The target was a putative Res subunit of a type III restriction enzyme from Pseudomonadota, or possibly one domain of it. Its site offered a beta strand for backbone pairing, flanked by hydrophobic and charged side chains on neighbouring strands and helices.

Target sequence: MRRATEGEGFRFDILEPHDPSLGDNVEKAVGLARFAERHGHLFGRIQLIRRRHSPAGGDAFFRLEINRTAMQKKLLLVTTNPQLDALFAAEAMSVGSSGG

The starting design was a 68-residue minibinder that met this site with one strand and two helices.

Starting sequence: SIRHFIIPLFDEKYFNEKEYRKLIKKYFKNIKSDQIFFIHYSPSSSEEIEKVYEKAIEVVEEVIKKYQ

Here is the predicted structure of the unmutated complex.
């Protein structure tokens, strides 16, 4: 879905780095989902980014796309960090994937 | 479309603009430093998290105004 600002030659993406060990991750993810529900039409991608350390060298990064209605609905039902971690593990894509 | 990235940083302990600038430039070709914006949030305020993200709208408005 195109954003209103793309007709003006701009694309705005929100990338939030996420430390899965923090206690406020659910509040942040739910808040970002509510923001996207109201204002996502202004943005291209709205993503949570998590880093995973790779034994092969360098870090791997994974992105959870929030600027989709289905993901917003799932996030608004999350109440615990384990639920958020499970959703991320099931739905996130590696950085560099087109995803679309 | 000219891409702009808005990056909320919620904690001074996890503040690392240099790392995130490198990450963006590594994975997205031809991104200049003035296309990357950081929103710093102080956890001491306990402000609603959604209001922190509303600052991203201010970035959108400022960029569009600059280029008309």
């Amino acid at each position: 879905m195109r954003r209103a600002t793309e007709g003006e030659g701009f694309r705005f993406d929100i990338l939030e780095p996420h430390d899965p060990s923090l206690g406020d991750n659910v509040e942040k993810a739910v808040g970002l989902a509510r923001f996207a529900e109201r204002h996502g039409h202004l943005f291209g991608r709205i993503q949570l980014i998590r880093r995973r350390h790779s034994p092969a060298g360098g870090d791997a990064f994974f992105r959870l796309e929030i600027n989709r209605t289905a993901m917003q609905k799932k996030l608004l039902l999350v109440t615990t960090n384990p639920q958020l971690d499970a959703l991320f593990a099931a739905e996130a894509m590696s950085v560099g994937s087109s995803g679309g | 479309s000219i891409r702009h990235f808005i990056i909320p940083l919620f904690d001074e302990k996890y503040f690392n603009e240099k790392e995130y600038r490198k990450l963006i430039k590594k994975y997205f070709k031809n991104i200049k430093s003035d296309q990357i914006f950081f929103i710093h949030y102080s956890p001491s305020s306990s402000e609603e998290i959604e209001k922190v993200y509303e600052k991203a709208i201010e970035v959108v408005e400022e960029v569009i105004k600059k280029y008309q």

All structures here were computed, as was every verdict on stronger, weaker or unchanged binding; nothing was measured. Each binder mutant was made from, and compared with, the best design so far, which we will call the reference.

## Mutant 1: Y27F, Y53M, E54M

Tyr27, in the binder's first helix, touched target Val95. In the second helix, Glu54 lay against target Phe35, while Tyr53 hydrogen-bonded to target Glu16 and Lys28 and rested on Gly31, Leu32 and Phe35. The triple mutant scored far below the reference. It could not be placed reliably on the target, so there were no new contacts to interpret.

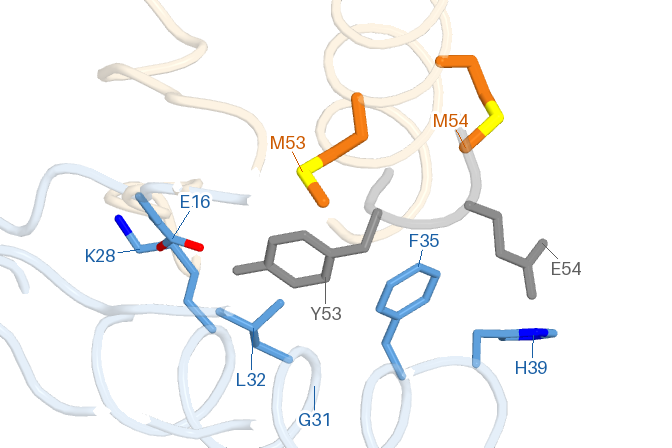
Y53M and E54M, laid onto the earlier pose near target Glu16 and Phe35, with old side chains gray, new ones orange and target residues blue. Only one of the repeated predictions is pictured each time, with dashes for its possible hydrogen bonds; some don't hold up in repeat predictions, and the text doesn't count them.

## Mutant 2: H4N, V60I

His4, in the binder's strand, paired with the backbone of target Arg11 and Asp13, and Val60, in the second helix, touched target Phe12 and Phe43. These mutations were predicted to be tolerated, but were not kept. In a shifted pose, Asn4 hydrogen-bonded to target Asp13 and Ile60 also reached Thr5 and Leu42, perhaps offsetting lost backbone bonds.

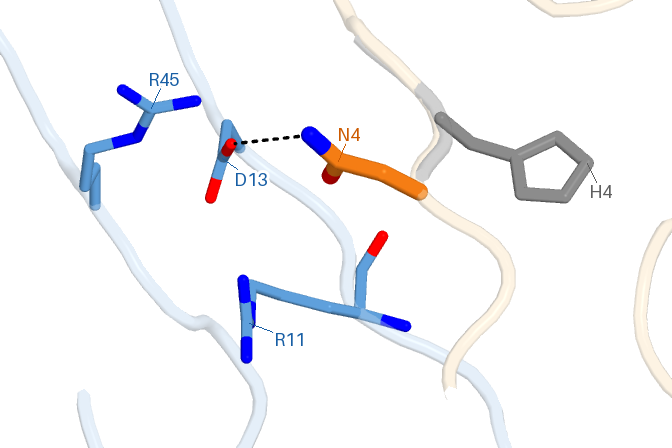
H4N near target Arg11, Asp13 and Arg45, with the old binder laid onto the new pose.

## Mutant 3: R3L, F15M

Arg3, in the strand, formed a salt bridge with target Asp13 and sat close to Arg11 and Arg45. The binder's Phe15, in a loop, had no regular partner. The modelled interface improved, and this became the reference. The pose shifted, with Leu3 taking over from Ile2 the backbone bonds to target Gly9 and Arg11 and touching Phe10, while Met15 reached target Phe61. Relief of charge repulsion, new packing or both may have helped.

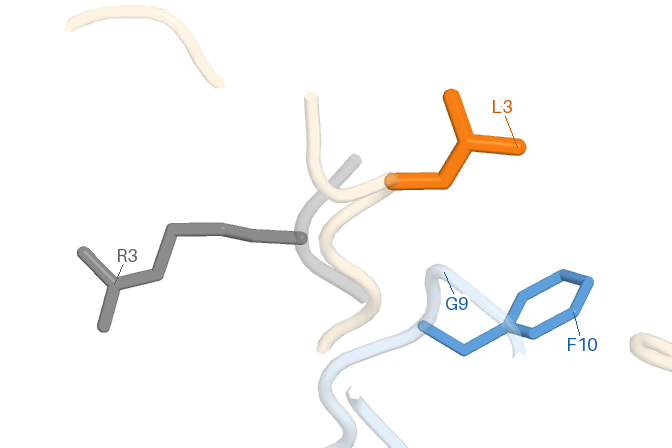
R3L beside target Gly9 and Phe10, with the old binder laid onto the new pose.

## Mutant 4: E19W, Y20K

In the first helix, Glu19 made a salt bridge with target Arg51, and Tyr20 lay on target Leu15 and Pro17. Replacing both was expected to reduce affinity. The binder moved, Trp19 met target Pro17, Arg51 and Phe61, and Lys20 found no lasting contact. The extra aromatic surface apparently did not repay the lost charge pair and tyrosine contacts.

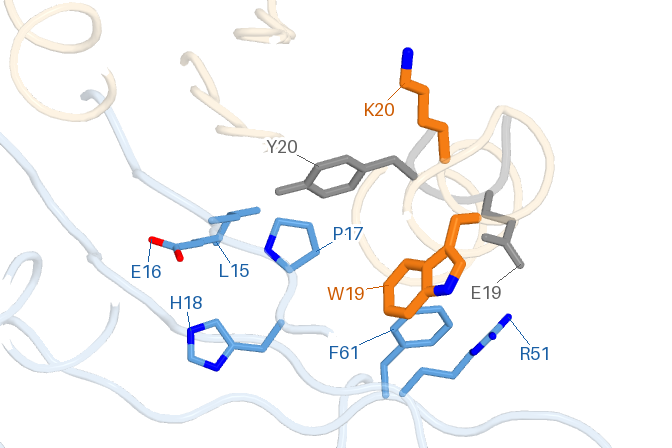
E19W and Y20K near target Leu15, Pro17, Arg51 and Phe61.

## Mutant 5: V60P, I64K

Along the second helix, Val60 touched target Phe12 and Phe43, and Ile64 touched target Thr5, Phe10 and Phe12. The modelled interaction got weaker. Pro60 kept both partners, whereas Lys64 gained a salt bridge with target Glu8 but left Thr5 and Phe12. Proline may have strained the helix, and lysine probably suited this aromatic patch less well.

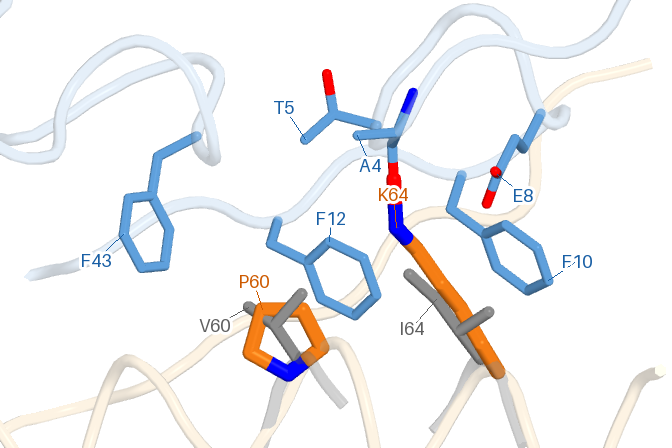
V60P and I64K near target Glu8, Phe10, Phe12 and Phe43.

## Mutant 6: L9D, S46G

Leu9, in the strand, rested on target Ile14 and Glu16 and paired with the Leu15 backbone. The backbone of Ser46, in the second helix, hydrogen-bonded to target Glu27. The pair was predicted to be damaging. The pose shifted and neither new residue held a contact. Aspartate is a poor match for a hydrophobic neighbour, and glycine may have loosened the helix.

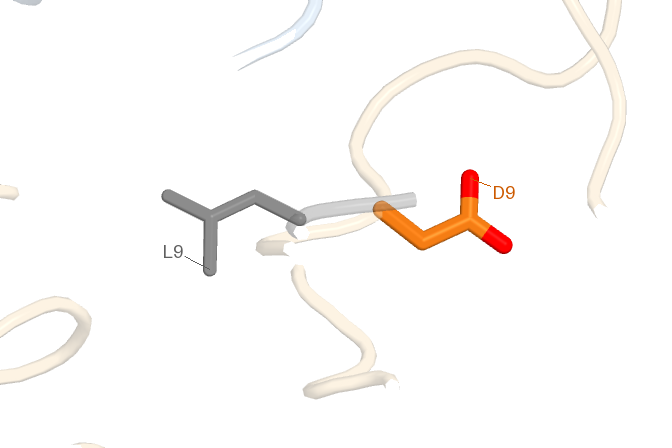
L9D, with the old binder laid onto the new pose and no target residue near enough to draw.

## Mutant 7: Y53V, I57F

Tyr53 spanned target Glu16, Lys28, Gly31, Leu32 and Phe35. One turn along, Ile57 sat against target Phe35, His39 and Leu42. The modelled interface deteriorated sharply, and no dependable pose emerged. A short, branched valine beside a bulky phenylalanine may have spoiled the fit of this helix face.

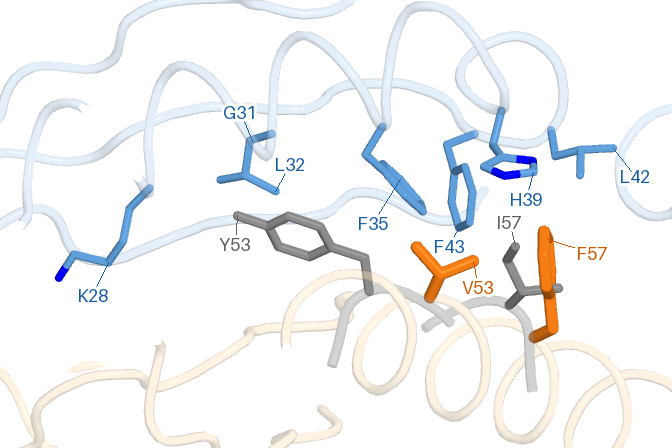
Y53V and I57F near target Leu32, Phe35, His39 and Leu42.

## Mutant 8: L3F, L9R, Y14F

Leu3 and Leu9 both made backbone bonds to the target, and touched its Phe10 and Ile14 respectively. Tyr14, in a binder loop, lay over target Pro17, His18, Asp19 and Leu22. This mutant scored below the reference. Phe14 kept most of its contacts, but Phe3 only leaned on target Arg11, and Arg9 disengaged. The two strand mutations were therefore the likelier cause.

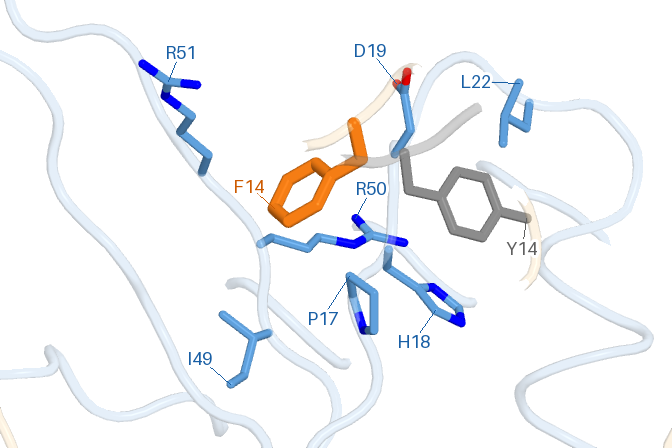
Y14F near target Pro17, His18, Asp19 and Leu22.

## Mutant 9: I2L, Y53L

Ile2, just before the binder's strand, touched target Glu6, Gly9, Phe10 and Arg11, while Tyr53 still hydrogen-bonded to target Glu16 and Lys28. Predicted affinity was essentially unchanged, and the reference stayed. Leu2 retained target Glu6 and Gly9, and Leu53 retained target Leu32 and Phe35. The tyrosine's hydrogen bonds thus seemed dispensable when a suitably shaped side chain preserved that packing.

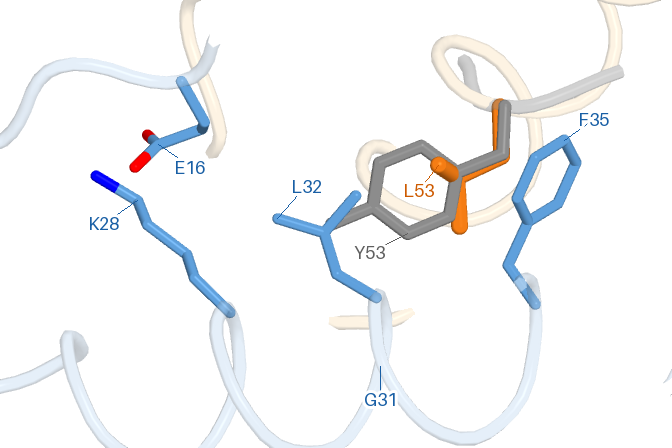
Y53L near target Glu16, Lys28, Leu32 and Phe35.

## Mutant 10: L23P, P43I

Leu23, in the first helix, rested on target Phe61, whereas Pro43, in a binder loop, made no consistent contact. Together the mutations were expected to reduce affinity. Pro23 still touched target Phe61 and Ile43 remained unengaged, but the pose shifted. Proline lacks the amide hydrogen that a helix uses, so distortion was a plausible cause.

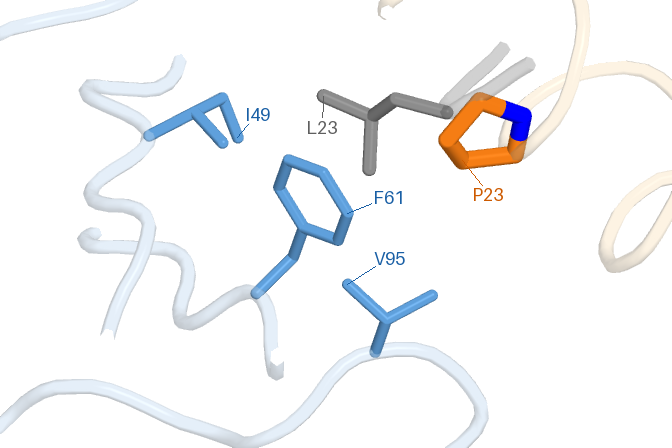
L23P near target Ile49, Phe61 and Val95.

## Mutant 11: I2L, S45F, V59E

Ile2 lay against target Glu6 and Gly9 through Arg11. Ser45, in a binder loop, only grazed target Glu27, and Val59, in the second helix, had no stable partner. The modelled interaction got much weaker. Leu2 kept target Gly9 and Arg11, neither Phe45 nor Glu59 engaged, and hydrogen bonds to target Glu16 and Arg63 disappeared elsewhere. These contacts did not readily explain so large a loss.

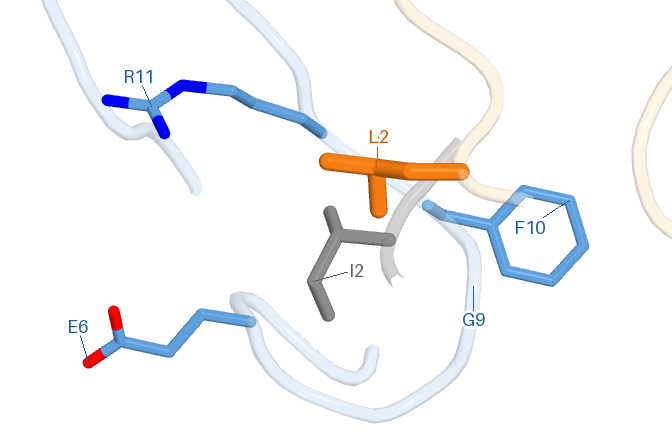
I2L near target Glu6, Gly9, Phe10 and Arg11.

## Mutant 12: Y53R, E54L

Tyr53 hydrogen-bonded to target Glu16 while lying across Leu32 and Phe35. Its neighbour Glu54 had no persistent contact in this reference. The pair was predicted to be advantageous and was carried forward. Arg53 formed a salt bridge with target Glu16, keeping the bond to the Lys28 backbone and the packing on Leu32 and Phe35, while Leu54 reached target His39. Arginine's long stem and charged tip seemed well matched here, although either mutation could have contributed.

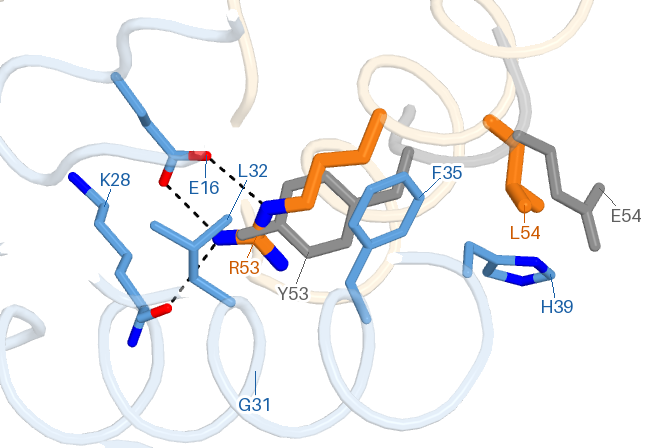
Y53R and E54L near target Glu16, Leu32, Phe35 and His39.

## Mutant 13: I49Y, R53S

Ile49, in the second helix, touched target Lys28, and Arg53 bridged to target Glu16. With both replaced, the modelled interface deteriorated. Tyr49 added a hydrogen bond to target Asp24 and contact with Glu27, but Ser53 retained only target Phe35. Serine was probably too short to span the site.

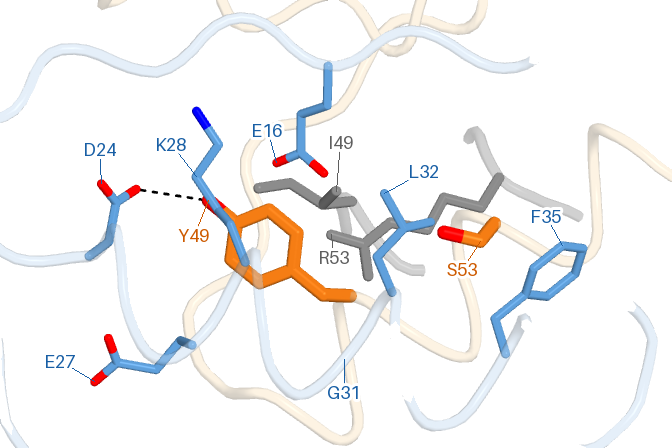
I49Y and R53S near target Glu16, Asp24, Lys28 and Phe35.

## Mutant 14: P8I, F10N, Y20P

In the strand, Pro8 brushed target Leu15 and the binder's Phe10 touched target Pro17. Tyr20 contacted both of those target residues. The mutant scored about level with the reference and was not kept. In a shifted pose, Ile8 paired with the target Leu15 backbone and touched Ile14 and Glu16, while Asn10 made only glancing contacts and Pro20 none that lasted. Gains and losses may have cancelled.

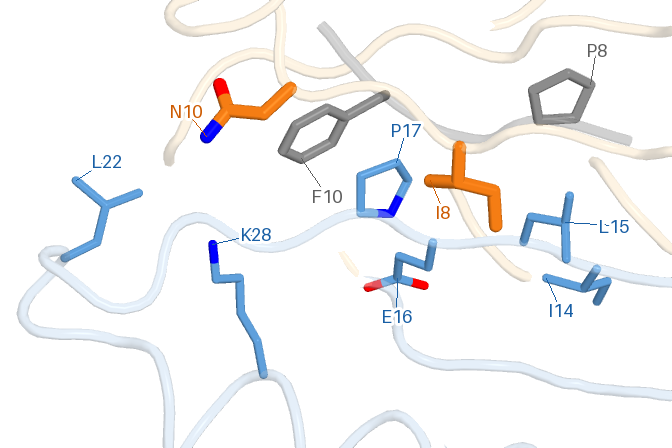
P8I and F10N near target Ile14, Leu15, Glu16 and Pro17.

## Mutant 15: F10I, M15F

The binder's Phe10 touched target Pro17, and Met15 touched target Pro17 and Phe61. These changes were predicted to be neutral, so the reference stood. Ile10 lost its contact, while Phe15 kept both partners. Methionine thus looked unnecessary, hinting that R3L mattered more in mutant 3, though neither mutation was tested alone.

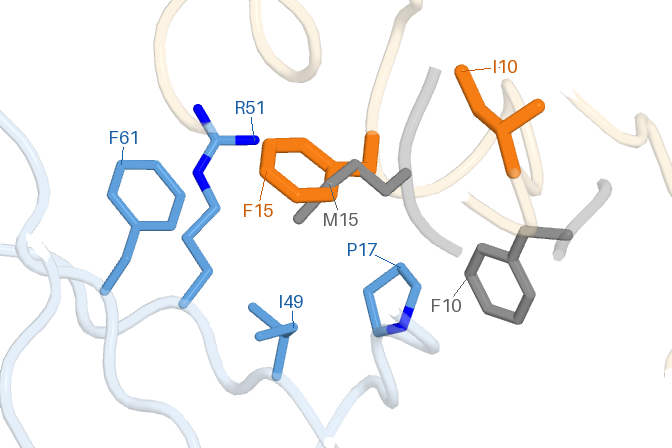
F10I and M15F near target Pro17, Arg51 and Phe61.

## Mutant 16: P8V, Y20L, S46L

Pro8 skimmed target Leu15, Tyr20 hydrogen-bonded to that residue's backbone and lay on target Pro17, and Ser46 hydrogen-bonded to target Glu27. The combination was expected to enhance affinity and became the reference. Leu46 packed against target Glu27 and Lys28, while Val8 and Leu20 made only light contact. The contacts alone did not clearly explain the gain; valine's preference for strands and leucine's for helices may have contributed.

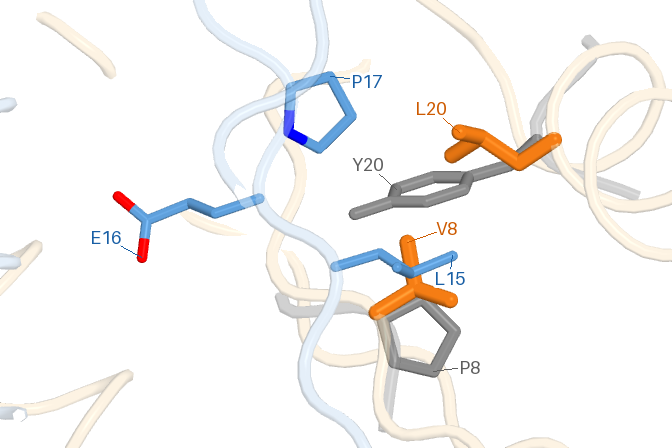
P8V and Y20L near target Leu15, Glu16 and Pro17.

## Mutant 17: R53Y, V60I

Arg53 held its salt bridge with target Glu16, and Val60 sat on target Phe12 and Phe43. The modelled interaction got weaker. Tyr53 exchanged the salt bridge for a hydrogen bond, while Ile60 kept the same partners. Because V60I had been tolerated in mutant 2, albeit in another background, the lost charge pair was the likelier reason.

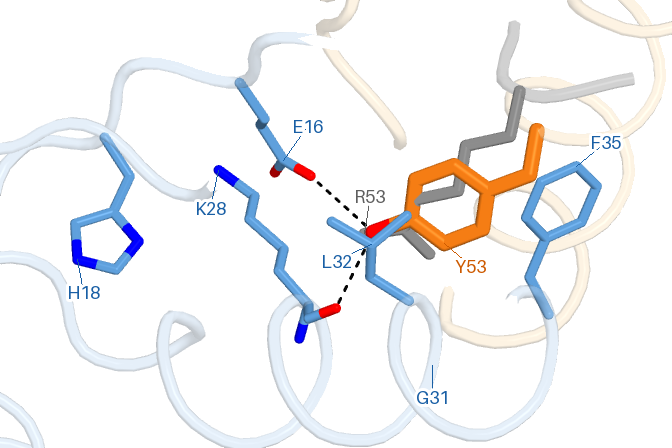
R53Y near target Glu16, Lys28, Leu32 and Phe35.

## The resulting design

The best design overall was mutant 16, carrying R3L, P8V, F15M, Y20L, S46L, Y53R and E54L. It scored far above the starting design, and its interface was predicted with confidence.

Final sequence: SILHFIIVLFDEKYMNEKELRKLIKKYFKNIKSDQIFFIHYSPSSLEEIEKVRLKAIEVVEEVIKKYQ

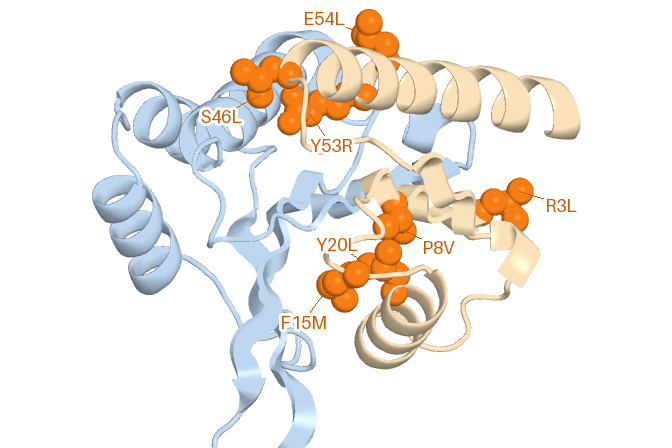
The whole final complex, with the target pale blue, the binder pale orange and side chains that differ from the start as orange spheres.

So what does this target want? The predictions favored a binder strand whose positions 3, 5, 7 and 9 paired with the target backbone from Gly9 to Leu15, with leucines at 3 and 9 against target Phe10 and Ile14. Beside the strand, the best design placed Tyr14 over the target's Pro17 to Pro20, hydrophobic residues at 15 and 23 on target Phe61, Glu19 opposite target Arg51, and Tyr27 against target Gln47 and Arg63.

On the second helix, the predictions favored arginine at 53, long enough to cross target Leu32 and Phe35 and charged to meet Glu16. They also favored aliphatic side chains at 46 and 49 against target Lys28, and at 57, 60 and 64 along the target's phenylalanine-rich surface.

Binder positions 8, 10 and 20 were more forgiving. The predictions disfavored mutants with a charge at 9 or 64, a short side chain at 53, a bulky ring at 57, or proline at 23 or 60. Since every mutation came with others, each of these preferences remained an inference.